The target was 7,8-dihydroneopterin aldolase from the Terrabacteria group.

Target sequence: MDCIHLTGIRGYGYTGFLPEEQALGQWFEVDVKLWLDLSKPAKTDNIEDTIDYRQIISLVQKLLKTSKFALVERLAGAIADGILEDSDGISQVQVILSKTAAPIPDFSGKISIELTRSKLQ

Starting nanobody, numbered sequentially along the chain: QVQLQESGGGSVQAGGSLRLSCVASGSLSNLLTMDWYRQAPGKQRELVAGIFSSGFTIYGDFVKGRFTISRDNAKNTVYLQMDSLKPEDTAVYYCAADLLGPTGETTQYWGHGTQVTVSS

Structure prediction before any mutation:
């Protein structure tokens, strides 16, 4: 199954369990893998035969900016659901959602969650 | 240039319902979303509901199933059905539209707002 990768999608948002996260916000990063059949656009060179990934990037950015969930898992689920519902031809999506500056003492790394959703048949 | 005209605001008692409308006009090619935001005095503007061109909808967490956004594509109109209204829903409600530009950047247009007042 062919795949499109959209990496490095950033958004400033207020999803989080801690009151500081909810009030002050933080930058999130999202990587998305989209599974779909690319055989037709690879042959036809026709924009109408493929997805418009600009719309997917905008959907992700909107959800990051506007959502106020307690859990990043819930936000990642909403992103995956939105992509699958918004786009024909995508059979499966993987979302990697990261907090790049989580407020954990003595920790300077990333916290990432990864989930995968498929369309039900 | 996009213009947004809200209507349907007013005063209602707690538990009541209102239906807001927003008509979009102007250059509407590449419309991505139409949304409702609200702003109460002394508070930041917050998303109430949004609808993508595909029909995918998003809602603010405080909505909890009480409001429904819908769209009539033929009329370029978005609606917000507001049921089970509470005094804390008192705010100015703004219609917004996001358009995708030719370089992939989003431009957001705003209406003037319509007042919703919910009395206890």
């Amino acid at each position: 199954m062919d795949c499109i990768h959209l990496t490095g999608i950033r958004g400033y948002g207020y999803t989080g369990f801690l009151p500081e996260e909810q009030a002050l916000g933080q930058w999130f990063e999202v990587d998305v893998k989209l599974w779909l059949d690319l055989s037709k656009p690879a042959k036809t060179d026709n924009i109408e035969d493929t997805i418009d990934y600009r719309q997917i990037i905008s959907l992700v950015q909107k959800l990051l900016k506007t959502s106020k969930f307690a859990l990043v898992e819930r936000l990642a689920g909403a992103i995956a659901d939105g992509i699958l519902e918004d786009s024909d031809g995508i059979s499966q999506v993987q979302v990697i959602l990261s907090k790049t500056a989580a407020p954990i003492p003595d920790f300077s790394g990333k916290i990432s969650i990864e989930l995968t959703r498929s369309k039900l048949q | 240039q996009v213009q947004l005209q809200e209507s349907g605001g007013g005063s209602v008692q707690a538990g009541g319902s209102l239906r807001l409308s927003c008509v979009a006009s102007g250059s509407l090619s590449n419309l991505l979303t139409m949304d409702w935001y609200r702003q109460a005095p002394g508070k930041q503007r917050e998303l109430v509901a949004g609808i993508f061109s595909s029909g995918f909808t998003i809602y603010g967490d405080f909505v909890k199933g009480r409001f429904t956004i819908s769209r009539d594509n033929a009329k370029n109109t978005v609606y917000l059905q507001m049921d089970s209204l509470k005094p804390e829903d008192t705010a100015v409600y703004y219609c917004a539209a996001d358009l995708l530009g030719p370089t992939g950047e989003t431009t957001q247009y705003w209406g003037h707002g319509t007042q919703v007042t919910v009395s206890s």

All structures and binding outcomes here were computed, not measured.

## Mutant 1: F52M/F56D/I58Y

F52M/F56D/I58Y was predicted to diminish binding sharply relative to the starting design. In the original CDR2, F52 lay against target L59 and K62, F56 against G82 and E85, and I58 against K62 and L63. The mutant could not be placed reliably, so its contacts were unknown. Removing both phenylalanines and putting an acid near target E85 may each have contributed.

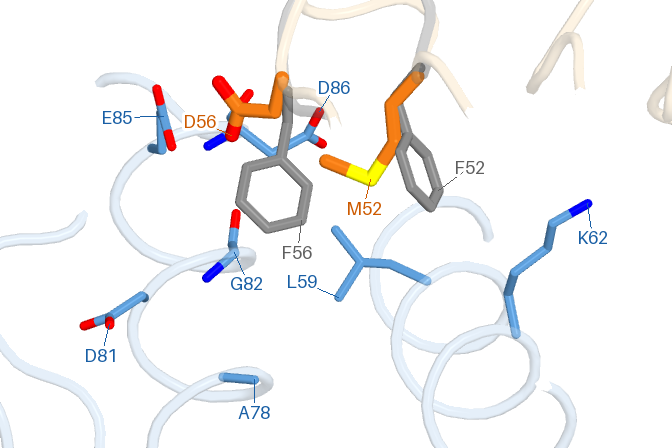
F52M and F56D laid onto the earlier pose near target L59, K62, G82 and E85, with old side chains gray, new ones orange and target residues blue. These views use one predicted model apiece and draw its polar contacts as dashes; the text follows the consensus of the predictions, so the two can differ.

## Mutant 2: L32W/F52N/G104D

The predicted effect of L32W/F52N/G104D was strongly negative. L32 in CDR1 had rested on target Q55, while G104 in CDR3 only grazed target R54. Again no dependable pose emerged. A small, polar asparagine seemed a poor replacement for F52 beside target L59, though the mutations could not be judged separately.

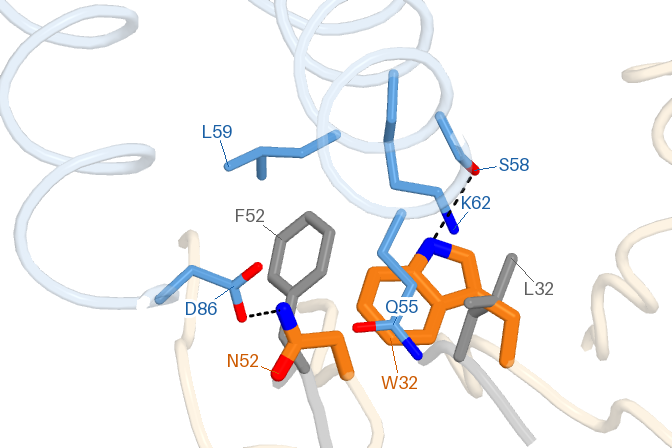
L32W and F52N with target Q55, S58, L59 and K62.

## Mutant 3: L32T/F56L/G104D

L32T/F56L/G104D had a negative predicted effect. T32 nearly lost touch with target Q55, and L56 kept G82 but not E85. D104 formed a salt bridge with target R54, and framework Y37 gained a hydrogen bond to target K62. These polar gains apparently failed to offset the reduced packing.

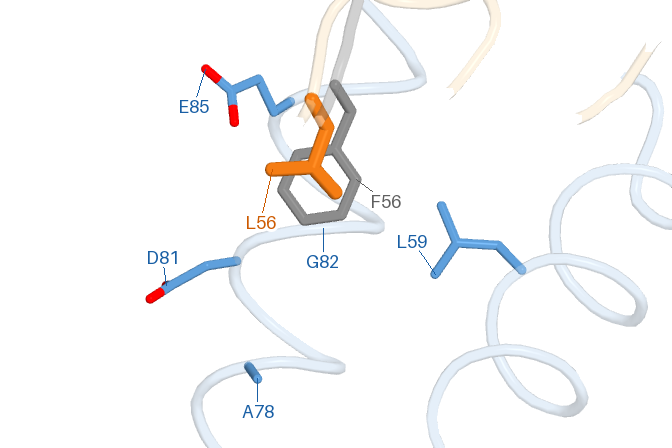
F56L with target L59, A78, D81, G82 and E85.

## Mutant 4: L100P/G101L/G104A

Changing CDR3 with L100P/G101L/G104A was predicted to diminish binding. L100 had packed against target R54, which both glycines brushed, but none of the replacements held a steady contact. Adding a proline and removing glycines restricts a backbone, which may have kept the loop from settling on the target.

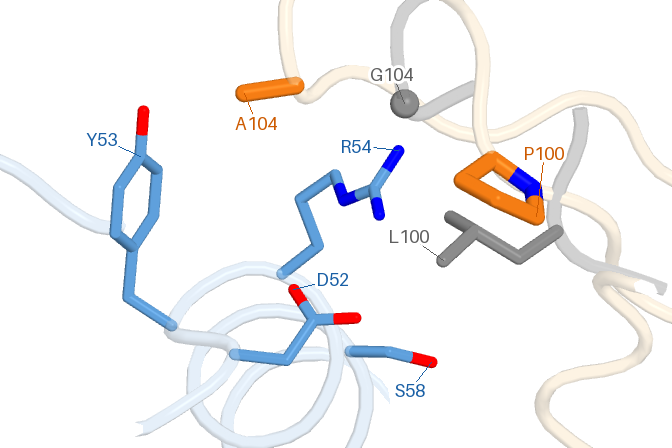
L100P and G104A with target D52, Y53, R54 and S58.

## Mutant 5: L32M/F52I/T106L

For L32M/F52I/T106L, the predicted effect was large and negative. M32 moved from target Q55 to S58. In CDR3, L106 reached target Q61 where threonine had skimmed S58, and binder S53 gained a hydrogen bond to Q55. I52, however, made only glancing contact with target L59 and D86, so the loss of the ring's packing was a likely cost.

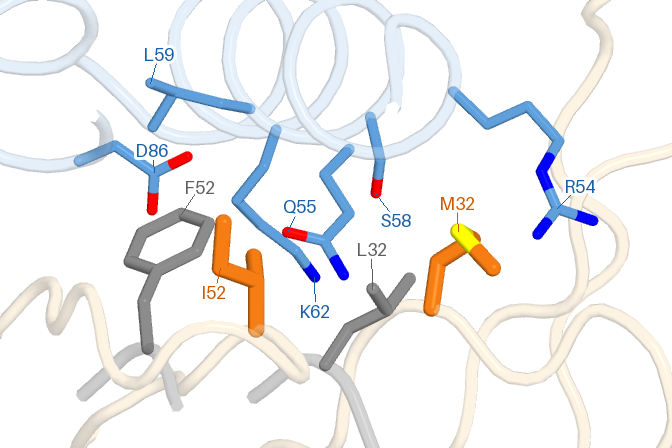
L32M and F52I with target Q55, S58, L59, K62 and D86.

## Mutant 6: F52E

F52E alone was predicted to diminish binding severely. The ring's contacts with target L59 and K62 gave way to a complex with no trustworthy pose. Although glutamate might in principle pair with K62, this single mutation suggested that the site needed a nonpolar surface more than a charge. The starting design remained the current lead.

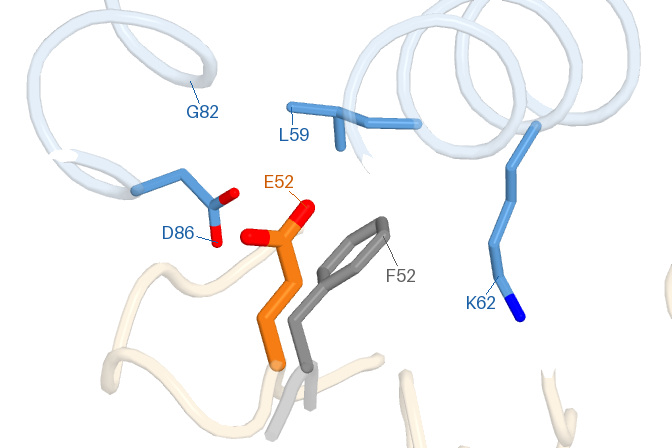
F52E with target L59, K62, G82 and D86.

## Mutant 7: L32F

L32F was predicted to boost binding, and became the current lead. Leucine had reached only target Q55, whereas phenylalanine also covered S58 and L59 along the same helix. CDR3 engaged more closely too: L100 added target Q55, and G101 and P102 made backbone hydrogen bonds to target R54. The ring probably filled spare room and helped seat the neighbouring loop.

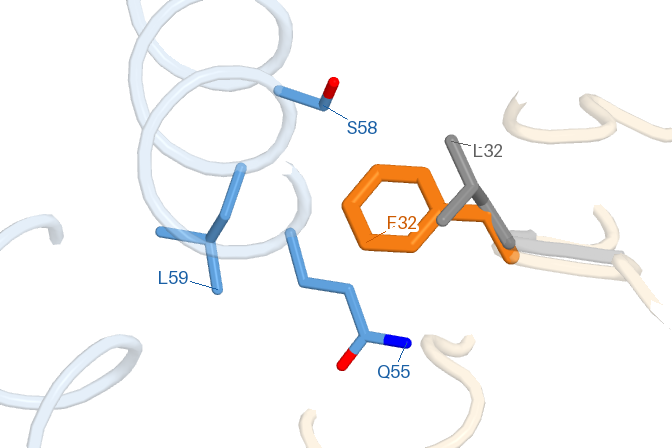
L32F with target Q55, S58 and L59.

## Mutant 8: S54D/L100F

With S54D/L100F, the predicted effect was strongly negative. Binder S54 had rested on target E85. Aspartate instead packed against target D86 and hydrogen-bonded to its backbone, bringing like charges together. F100 kept target Q55 but traded R54 for S58, and the bonds from G101 and P102 to target R54 disappeared. Repulsion, a displaced CDR3 or both could have been responsible.

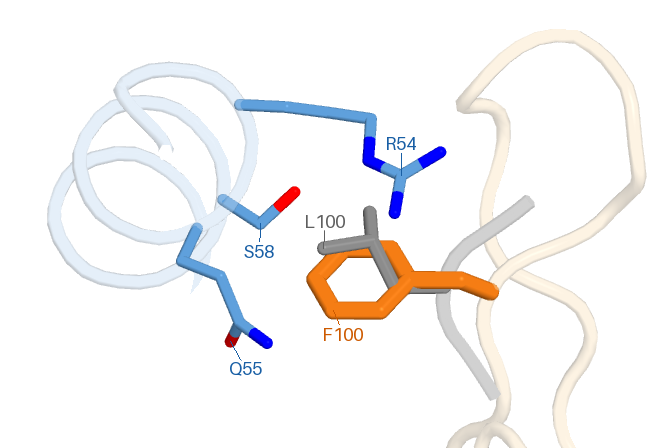
L100F with target R54, Q55 and S58.

## Mutant 9: T33A/S54R/T106V

The predicted effect of T33A/S54R/T106V was positive, and all three mutations entered the current lead. The binder's new R54 left target E85 to pack against D86, with a backbone hydrogen bond there and a salt bridge to D88. A33 gave up threonine's hydrogen bond to target K62 but still packed on it, while V106 stayed marginal at target S58. A positive charge facing this acidic patch was the most plausible benefit, though it was not tested alone.

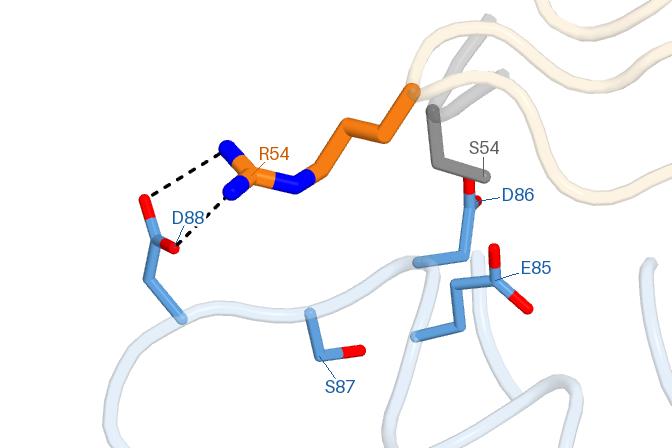
S54R with target E85, D86, S87 and D88.

## Mutant 10: F32I/S53R

F32I/S53R was predicted to boost binding, and both mutations were carried into the current lead. Binder S53 had scarcely met target D86, but arginine formed a salt bridge with it and lay across Q55. I32 retained only target S58 from phenylalanine's footprint. Meanwhile, N30 and L31 gained backbone hydrogen bonds to Q55 and F52 extended to target L63, although G101 lost its bond to target R54. The smaller residue at 32 may have made room for the arginine.

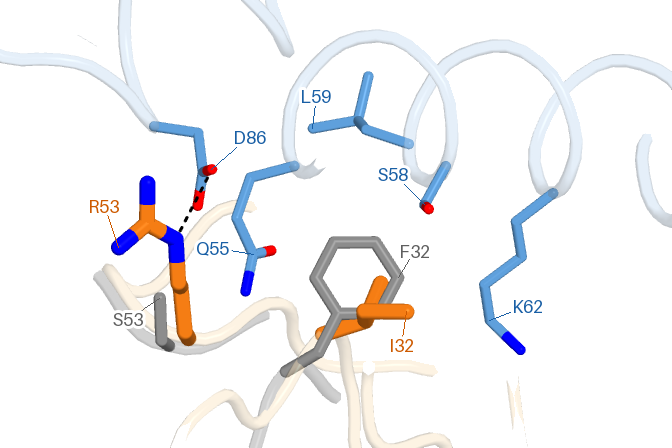
F32I and S53R with target Q55, S58, L59, K62 and D86.

## Mutant 11: I58Y/L100Y

I58Y/L100Y had a large negative predicted effect. Binder Y58 added target K62 to isoleucine's contact with L63. Y100 kept leucine's packing on target R54 and Q55 and hydrogen-bonded to their backbone and to S58. Elsewhere, N30 lost its bond to Q55, A33 left K62 and F52 left L63. The bulkier rings may have made their own contacts at their neighbours' expense.

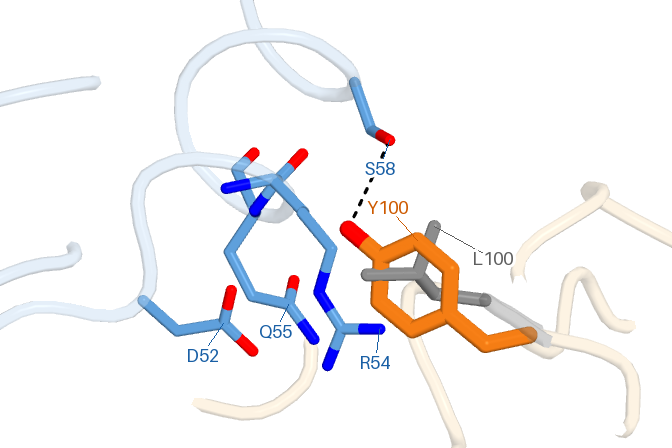
L100Y with target D52, R54, Q55 and S58.

## Mutant 12: F52M/G101V/P102E

F52M/G101V/P102E was predicted to diminish binding greatly. M52 held target L59 and K62 but not L63. V101 remained peripheral, and E102 lost proline's backbone hydrogen bond to target R54 without forming a salt bridge. In CDR1, N30 and L31 released target Q55 and I32 came off S58, suggesting a loosening that spread beyond the mutated sites.

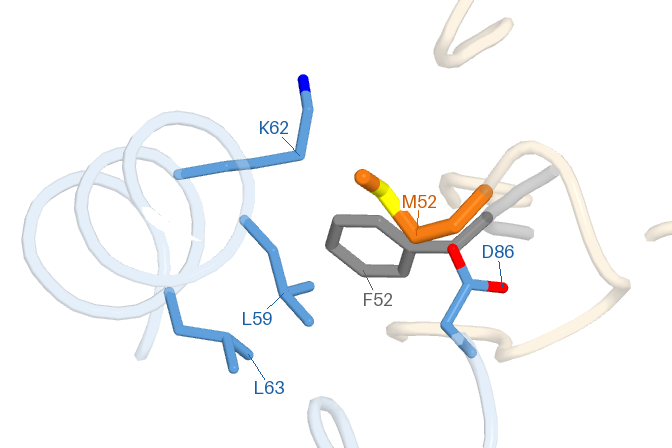
F52M with target L59, K62, L63 and D86.

## Mutant 13: L31T/F52Y/F56N

The predicted effect of L31T/F52Y/F56N was heavily negative. The pose shifted, with Y52 packing on target Q55, S58 and L59 and hydrogen-bonding to S58, L59 and K62. F56 had covered target L63, D81, G82 and E85, whereas asparagine bonded to the backbone of G82, I83 and E85. Binder L47 and I58 gained packing, but T31 lost leucine's backbone bond to Q55, and N30, I32 and A33 also lost contacts. The new hydrogen bonds seemed a poor exchange for aromatic packing and a seated CDR1.

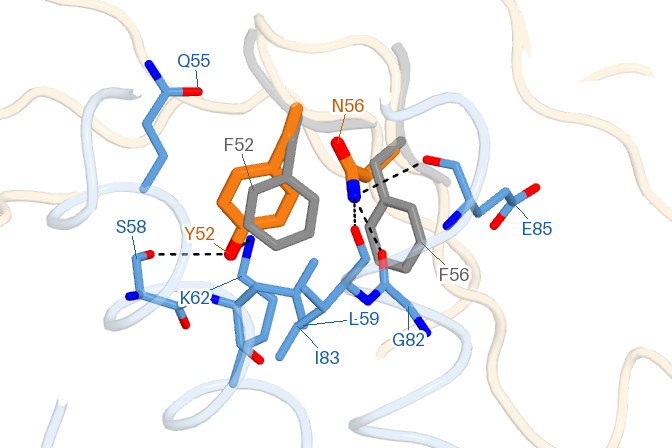
F56N and F52Y, with the old binder laid onto the new pose, near target Q55, S58, L59, K62, G82, I83 and E85.

## Mutant 14: L31F/F52Y/D98T

L31F/F52Y/D98T was predicted to diminish binding substantially. This time Y52 preserved phenylalanine's contacts with target L59, K62 and L63. F31 lost the backbone bond to target Q55, and T98 in CDR3 merely packed on K62 where aspartate had formed a salt bridge. Binder I58 picked up target F69, while binder R54 lost its bond to the D86 backbone. The missing polar interactions may have mattered more than the added hydroxyl at 52.

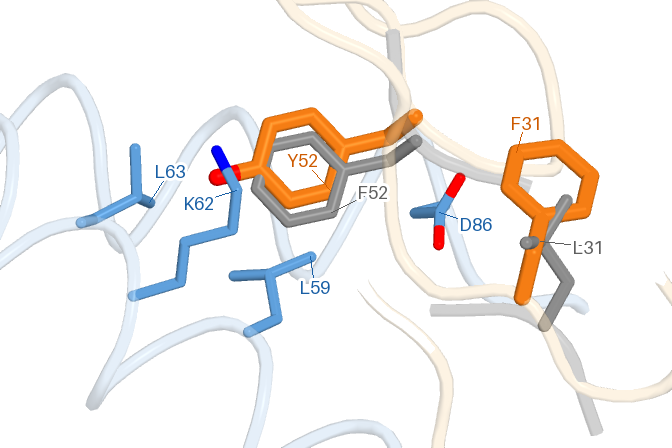
F52Y and L31F with target L59, K62, L63 and D86.

## Mutant 15: R53H

R53H had a negative predicted effect. Histidine, shorter and mostly uncharged, lost arginine's salt bridge with target D86 and its packing on Q55. F52 also slipped from target L63, and binder R54 lost its bond to the D86 backbone. This single mutation supported a role for R53 in holding CDR2 in place.

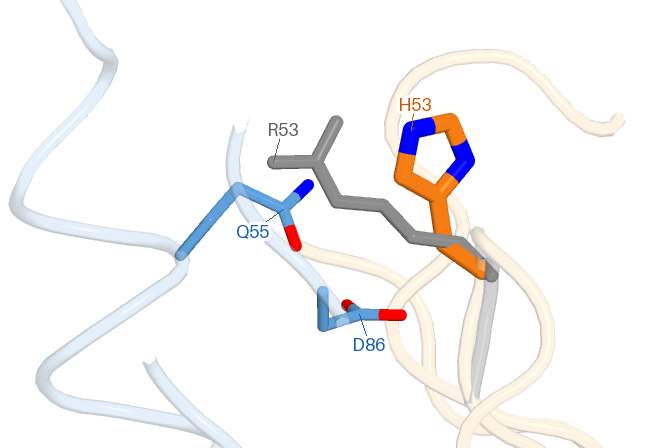
R53H with target Q55 and D86.

## Mutant 16: P102H

The predicted effect of P102H was essentially neutral, and the current lead was kept. Histidine made the same backbone hydrogen bond to target R54 as proline, which probably explained why the side chain mattered little in this swap.

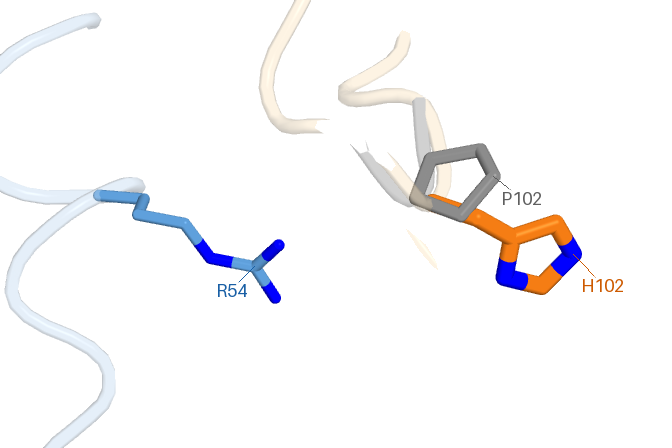
P102H with target R54.

## Final design and target preferences

The best design was mutant 10, carrying L32I/T33A/S53R/S54R/T106V relative to the start. Its interface was modelled with confidence, and its predicted binding was far stronger than that of the starting nanobody.

Final sequence: QVQLQESGGGSVQAGGSLRLSCVASGSLSNLIAMDWYRQAPGKQRELVAGIFRRGFTIYGDFVKGRFTISRDNAKNTVYLQMDSLKPEDTAVYYCAADLLGPTGEVTQYWGHGTQVTVSS

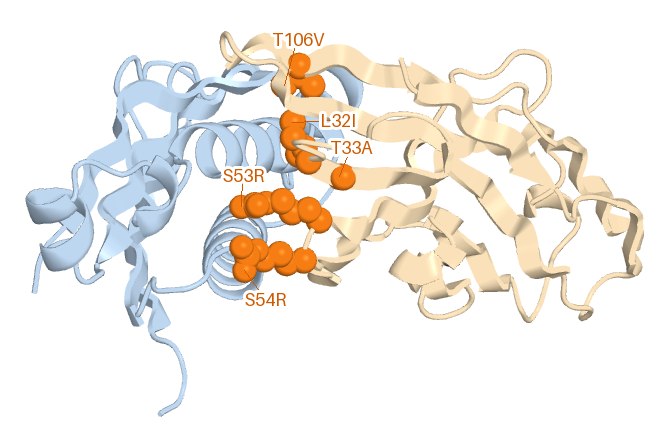
The final complex, with the target pale blue, the binder pale orange and side chains that differ from the start as orange spheres.

The predictions favored a nonpolar CDR2 core, with F52 on target L59, K62 and L63, F56 on L63, D81, G82 and E85, and I58 on L63. Every mutant that replaced one of these fared worse, although only F52E was tested alone. Around this core they favored complementary charges: arginines at binder positions 53 and 54 facing target D86 and D88, and the original D35 and D98 paired with target K62.

In CDR1, the favored arrangement had the N30 and L31 backbone bonded to target Q55, a small A33 against K62, and a hydrophobic residue at 32. Phenylalanine suited that position at first, and isoleucine served alongside R53. In CDR3, the predictions favored L100 against target R54 and Q55, plus a backbone bond to target R54 from position 102, where proline or histidine would do.

Changes to avoid, judged mostly from combined mutations, were acids facing target E85 or D86, polar replacements for the core phenylalanines, proline or aromatic rings at binder position 100, and extra hydrogen bonds gained at the cost of existing packing.